The surface covered by this nanobody combined charged helices and loops with a stretch of proline and small residues running into a strand. It belonged to the target, a bacterial SCP orthologue domain-containing protein from Actinomycetota. All structures and changes in binding described here came from a computational model judging predicted interfaces, not from measurement.

Target sequence: MARRRIKQPDGAAAIAAVRASGLDSADEETLATASRYLLEELAERAPGNSVEVRVPPYGATQCIEGPRHTRGTPPNTVEMNPDTWFALATGELSWSQALAEAKVLASGTRADLSEVLPLF

Starting nanobody: QVQLQESGGGLVQAGGSLRLSCAASGRTDDIDVMGWFRQAPGKEREFVAAIIWDIDYTYDADSVKGRFAISRDNAKNTVYLQMNSLKPEDTAVYYCAASLRPVISLKPSLYDYWGQGTQVTVSS

Here is the predicted structure of the unmutated complex.
Amino acid sequence: MARRRIKQPDGAAAIAAVRASGLDSADEETLATASRYLLEELAERAPGNSVEVRVPPYGATQCIEGPRHTRGTPPNTVEMNPDTWFALATGELSWSQALAEAKVLASGTRADLSEVLPLF
Amino acid sequence: QVQLQESGGGLVQAGGSLRLSCAASGRTDDIDVMGWFRQAPGKEREFVAAIIWDIDYTYDADSVKGRFAISRDNAKNTVYLQMNSLKPEDTAVYYCAASLRPVISLKPSLYDYWGQGTQVTVSS
């Protein structure tokens, strides 16, 4: 039962609506839905618990196989605002550019999404 | 049908602490997000904190960050708001809210269910 997941038609519609309006004019409900849908896609395409990706305020996910931090090591985390997340996930912004422009906060030696982005 | 019941409000001196609780009952299977809003007299209801139930992700408003912490108890279908270092500006009616959507929002419009509110008064 996937009642707590955003279904593909709803996610696709949200992405299309954000693209049509532009990020500056995007409806909050629509951007939140798109942001969450893209996080679910990331976790499905790169399953694992080694990196936590946070997109406040809307949500977060874990992804990418590898060692967990359960033995006292700080977690690998990536945090960004929804505008940056949307741009990275849709290919409008590259991972290296997002880092260079300080649009993402990456902490930990494995906090690198370059091999799993873009999602579209 | 989901019912939300807040408790734990009251009067406290500035610098003190309170712990609010919100118990969910009824058809709780579909709830993805629970959180807290507050409303001071003459002001609009404002976001305080929320949690995405399944992944234990939380978000706090800037005005309370570092002072308030939201948490949950799965076994009791309950969320808590630990409020520390309370200020007179925190005086408000605190409302529990729940959403059927898997996203946290700062706007009340994304929340489907609401409690009746509990008064928190912080005296100087």

Residues are numbered sequentially along each chain, not by an antibody scheme. Each mutant was made from the parent sequence, meaning the best design up to that point.

## Mutant 1: I104L and S109K

Both edits fell in the binder's CDR3 loop, where Ile104 rested on target Pro57 and Ser109 had no lasting contact. The mutant was a far better predicted binder and became the parent sequence.

Leu104 only grazed target Ala32, Pro57 and Tyr58, and Lys109 found no steady partner. Nearby, binder Val103 traded target Arg36 for Thr33, and the backbone of binder Leu106 gained a hydrogen bond to target Glu28. The loop may have settled more comfortably, though neither edit could be credited alone.

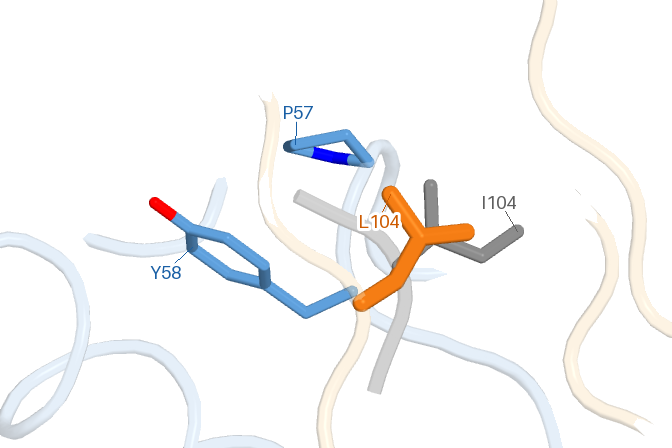
I104L is shown beside target Pro57 and Tyr58, with the old side chain gray, the new one orange and target residues blue. Each close-up shows one of several predicted models, with close polar atoms joined by dashes; some don't hold up in repeat predictions, and the text doesn't count them.

## Mutant 2: Y59W

Binder Tyr59, in CDR2, lay against target Pro56 and Pro57. With tryptophan there, the modelled interface deteriorated. The larger ring still touched both prolines, so the contacts did not explain the loss.

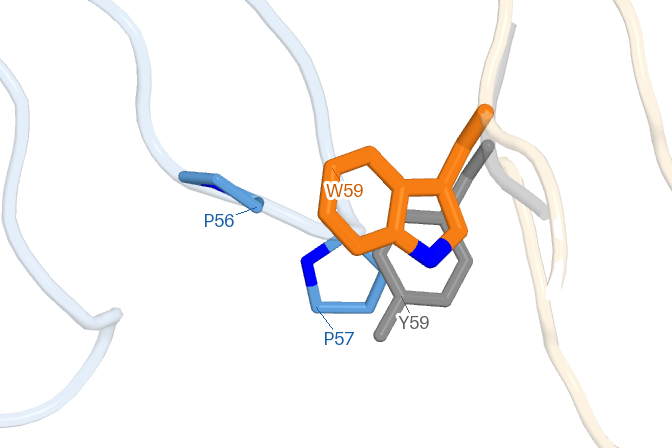
Y59W is shown with target Pro56 and Pro57.

## Mutant 3: D54P and Y57L

In CDR2, binder Asp54 formed salt bridges with target Arg5 and Arg36, while binder Tyr57 covered target Pro57 through Ala60. Replacing both gave a far poorer predicted binder that could not be placed reliably. The lost charge, the lost ring or proline's constraint on the backbone could each have contributed.

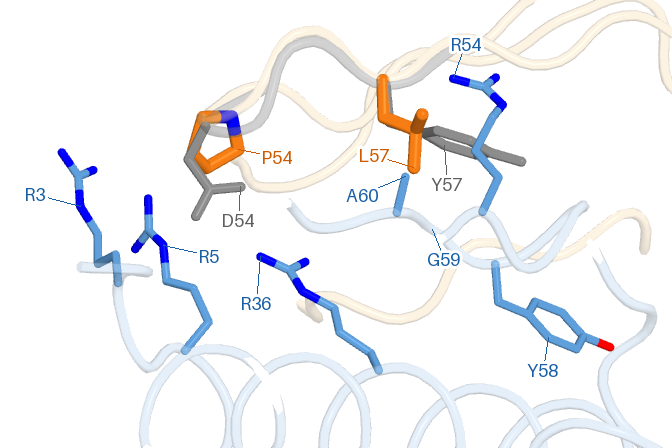
D54P and Y57L are overlaid on the parent pose near target Arg5, Arg36, Gly59 and Ala60.

## Mutant 4: Y57I

Isoleucine replaced binder Tyr57, whose ring lay across target Pro57, Tyr58, Gly59 and Ala60. The modelled interface deteriorated sharply, leaving no dependable arrangement. Glycine and alanine leave the backbone exposed, and a flat ring probably covered it better than a branched side chain could.

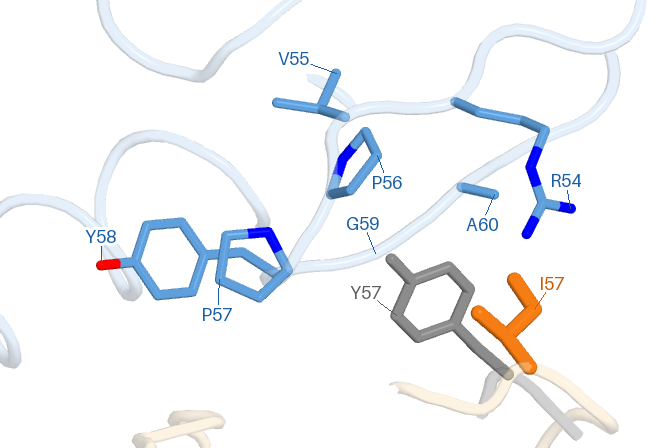
Y57I is overlaid on the parent pose beside target Arg54 through Ala60.

## Mutant 5: Y57P and R101S

These edits removed binder Tyr57 from the target strand and binder Arg101 from its salt bridge with target Glu29. The result was a much poorer predicted binder whose position was uncertain. Both a packing surface and a charge pair had gone, and their costs could not be separated.

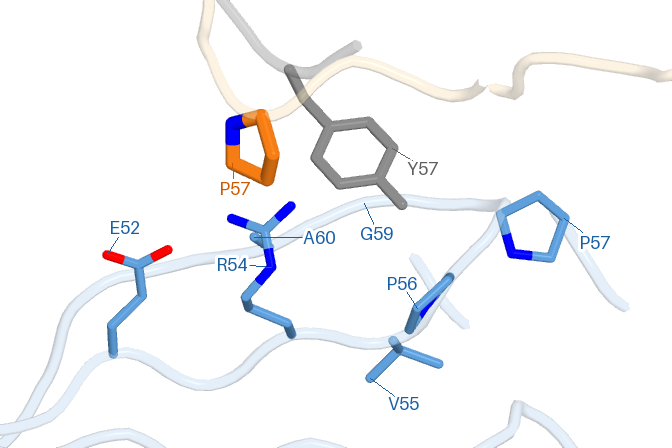
Y57P is overlaid on the parent pose near target Pro57, Gly59 and Ala60.

## Mutant 6: Y59H

Histidine took the place of binder Tyr59 against target Pro56 and Pro57. This mutant was a poorer predicted binder. His59 reached only Pro57, suggesting that the smaller, more polar ring covered too little of the proline pair.

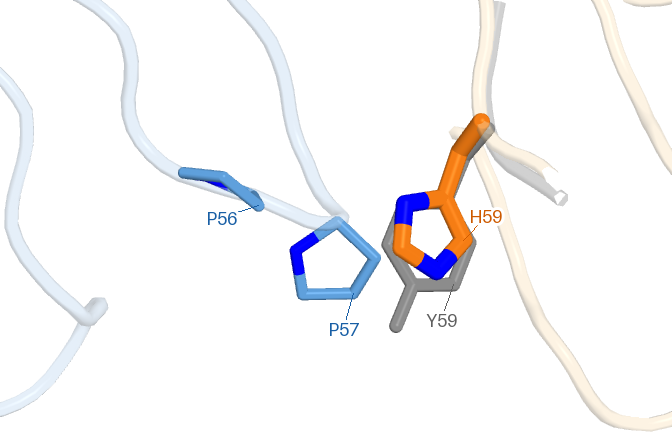
Y59H is shown with target Pro56 and Pro57.

## Mutant 7: Y59L

Binder Tyr59 next became leucine, facing the same two target prolines. The modelled interface deteriorated greatly, and no trustworthy pose emerged. Proline stacks well against aromatic rings, which may explain why leucine fared worse than tryptophan or histidine.

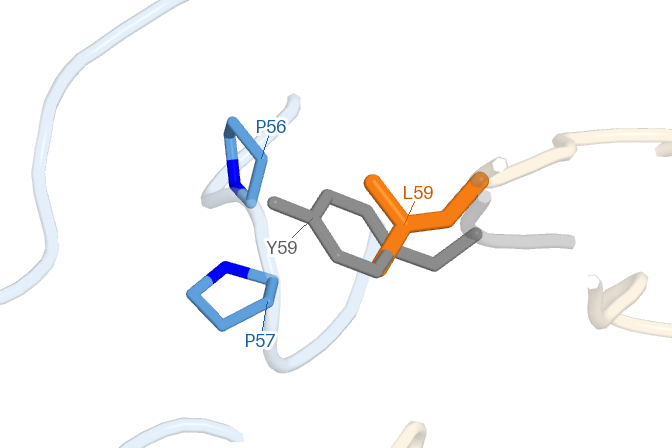
Y59L is shown with target Pro56 and Pro57.

## Mutant 8: R101Y

This edit exchanged binder Arg101, the CDR3 partner of target Glu29, for tyrosine. A far poorer predicted binder resulted, with no settled placement. A neutral ring cannot form a salt bridge, so the charge pair was probably an important anchor.

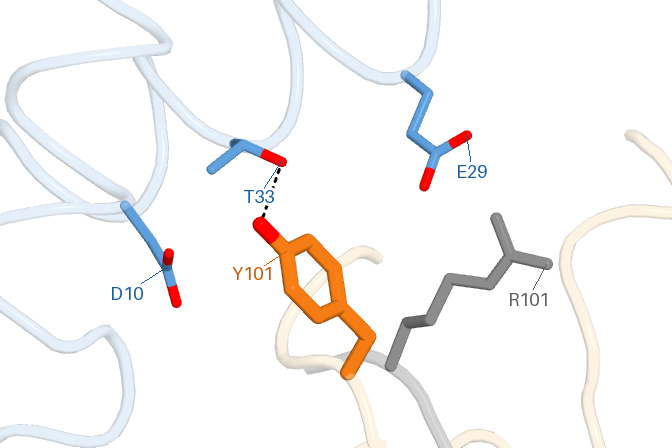
R101Y is shown with target Asp10, Glu29 and Thr33.

## Mutant 9: L104I and L110Y

Binder Leu104, lightly touching target Ala32, Pro57 and Tyr58, reverted to isoleucine, while binder Leu110, against target Glu29, became tyrosine. The modelled interface deteriorated severely and its geometry became uncertain. The reversion may have undone the earlier gain, or tyrosine may have crowded the target helix.

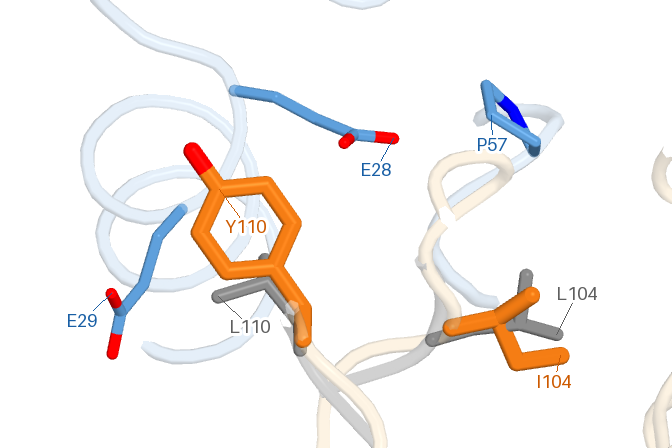
L104I and L110Y are overlaid on the parent pose near target Glu28, Glu29 and Pro57.

## Mutant 10: D32Y and L104R

Binder Asp32, in CDR1, formed a salt bridge with target Arg5, and binder Leu104 brushed the surface around target Pro57. Changing both made a far poorer predicted binder without a reliable pose. Removing an acid and adding a base plausibly both worked against binding near the target's arginines.

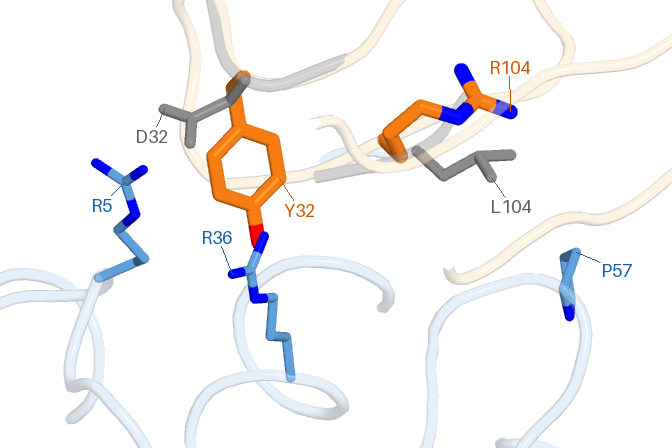
D32Y and L104R are overlaid on the parent pose near target Arg5, Arg36 and Pro57.

## Mutant 11: I52V and S105T

Binder Ile52 skimmed target Arg36, Tyr58 and Gly59, and binder Ser105 made a hydrogen bond to target Glu28. Although each edit changed only one carbon, the modelled interface deteriorated steeply, with no convincing placement. Valine may have left a gap, or threonine's branch may have disturbed the hydrogen bond.

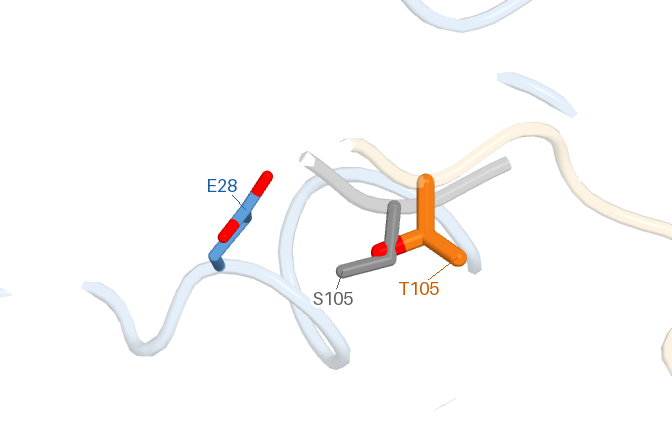
S105T is shown with target Glu28.

## Mutant 12: Y57F

This edit removed just the hydroxyl from binder Tyr57, which spanned target Pro57 through Ala60. The mutant was a poorer predicted binder. Phe57 kept most of that footprint, exchanging target Tyr58 for Pro56. Since isoleucine had cost much more, the ring seemed to matter most, with the hydroxyl perhaps helping to position it.

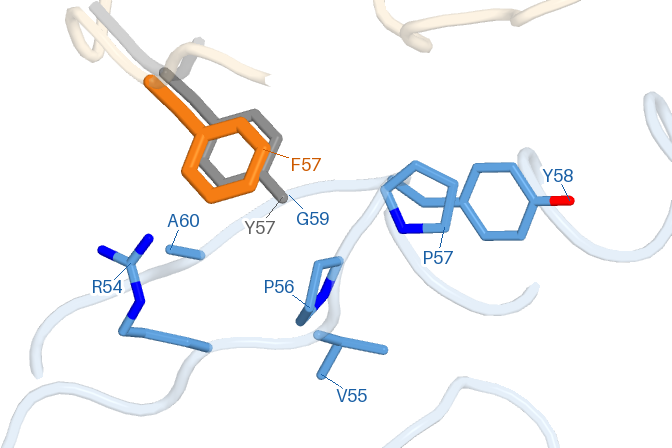
Y57F is shown with target Arg54 through Ala60.

## Mutant 13: D32Y and D54F

Aromatic residues replaced binder Asp32 and Asp54, which both paired with target Arg5, the latter also with Arg36. This was a much poorer predicted binder, and its orientation was unresolved. The likely cause was leaving the target's basic patch without these acidic partners.

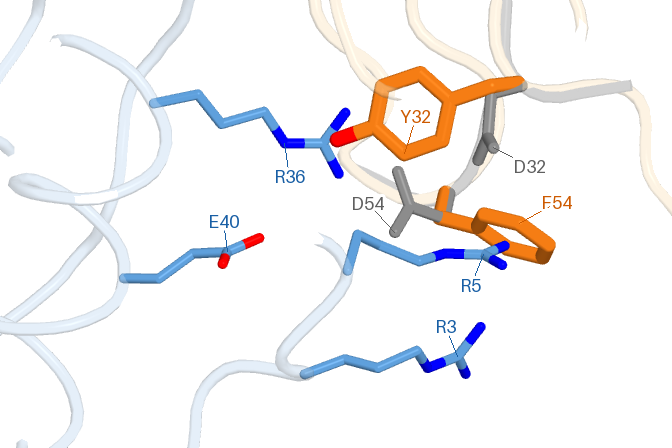
D32Y and D54F are overlaid on the parent pose near target Arg3, Arg5 and Arg36.

## Mutant 14: P102D

Binder Pro102, in CDR3, leaned on target Ile6 and made a backbone hydrogen bond to target Arg36. With aspartate there, the modelled interface improved, and the edit joined I104L and S109K in the parent sequence.

Asp102 gave up Ile6 but kept the hydrogen bond and added a salt bridge to target Arg5. The backbone of binder Asp30 also bonded to Arg5, and binder Asp54 paired with target Arg3. Another acid apparently suited this cluster of positive charges.

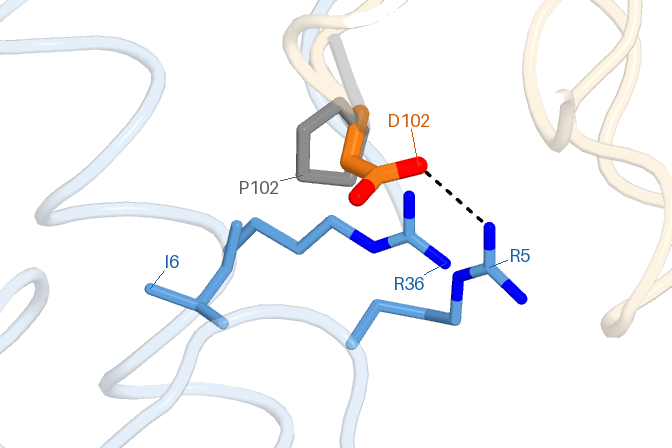
P102D is shown with target Arg5, Ile6 and Arg36.

## Mutant 15: Y59W and L104I

In the new parent sequence, Tyr59 sat on the target's proline pair, and Leu104 just reached target Pro57 and Tyr58. Editing both produced a far poorer predicted binder with no clear pose. Y59W alone had cost less in the previous parent, hinting that leucine at binder position 104 mattered despite its light contacts.

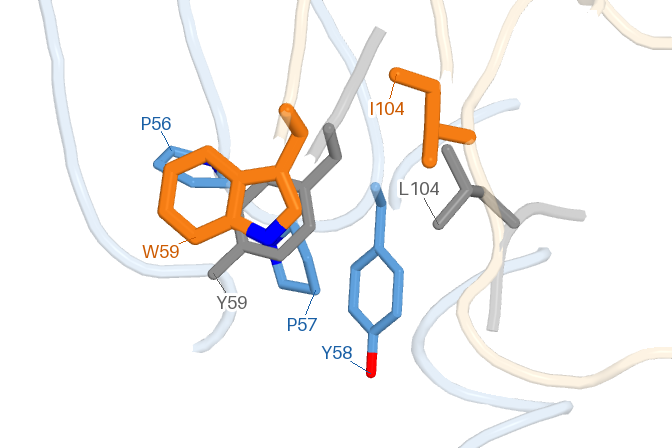
Y59W and L104I are shown with target Pro56, Pro57 and Tyr58.

## Mutant 16: L100R

Arginine replaced binder Leu100, a CDR3 residue with no persistent target contact. The modelled interface deteriorated greatly. Arg100 had no steady partner either, so the contacts offered no explanation, although an effect on loop shape was possible.

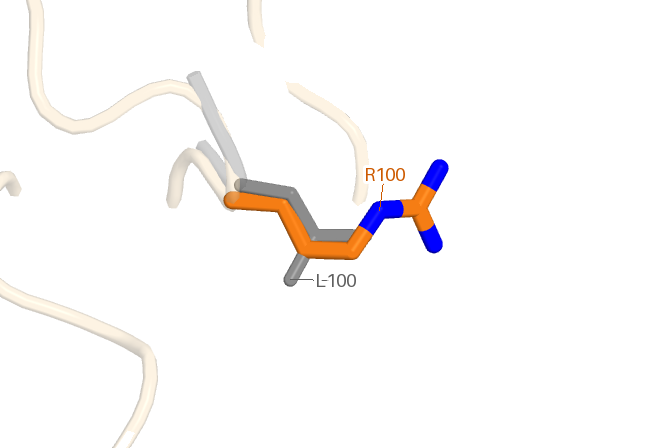
L100R is shown with no target residue close enough to draw.

## Mutant 17: I55L and Y59W

Both edits lay in CDR2, where binder Ile55 grazed target Ala60 and binder Tyr59 covered target Pro56 and Pro57. Together they gave a far poorer predicted binder. Leu55 brushed target Ala60 and Thr61, while Trp59 held only Pro56. Slipping off Pro57 may have contributed, but the effect of I55L was not isolated.

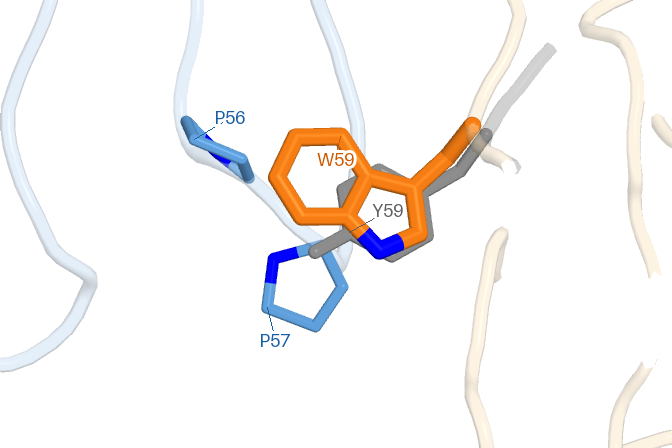
Y59W is shown with target Pro56 and Pro57.

## Mutant 18: S105Y

Tyrosine replaced binder Ser105, which was hydrogen-bonded to target Glu28. The modelled interface deteriorated sharply. Tyr105 spread over target Glu28, Glu29 and Ala32 but lost that bond, although the backbone of binder Lys107 gained one to Glu28. Wider contact apparently could not replace a small, well-placed hydroxyl.

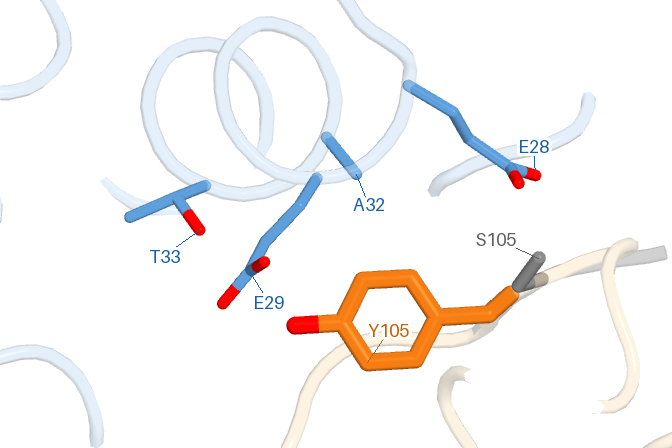
S105Y is shown with target Glu28, Glu29, Ala32 and Thr33.

## The resulting design

The best design was mutant 14, carrying P102D, I104L and S109K. It was a far better predicted binder than the starting nanobody, though its interface was modelled with only moderate confidence.

Final sequence: QVQLQESGGGLVQAGGSLRLSCAASGRTDDIDVMGWFRQAPGKEREFVAAIIWDIDYTYDADSVKGRFAISRDNAKNTVYLQMNSLKPEDTAVYYCAASLRDVLSLKPKLYDYWGQGTQVTVSS

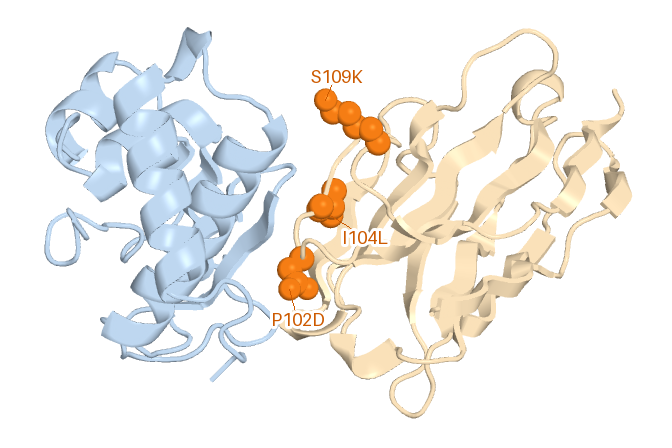
The whole final complex is shown with the target pale blue, the binder pale orange and side chains that differ from the start as orange spheres.

The predictions favored matching each charged patch of the target. Binder aspartates at 32, 54 and 102 met target Arg3, Arg5 and Arg36, while binder Arg101 and Ser105 met target Glu29 and Glu28. Over target Pro56 through Ala60, they favored tyrosine at binder positions 57 and 59, where other rings tried singly did worse and aliphatic side chains much worse.

They also favored keeping binder Leu100 and, on evidence from paired edits only, Leu104 and Leu110. The changes to avoid were removing the charged partners, giving up either tyrosine ring and putting bulk at binder position 105.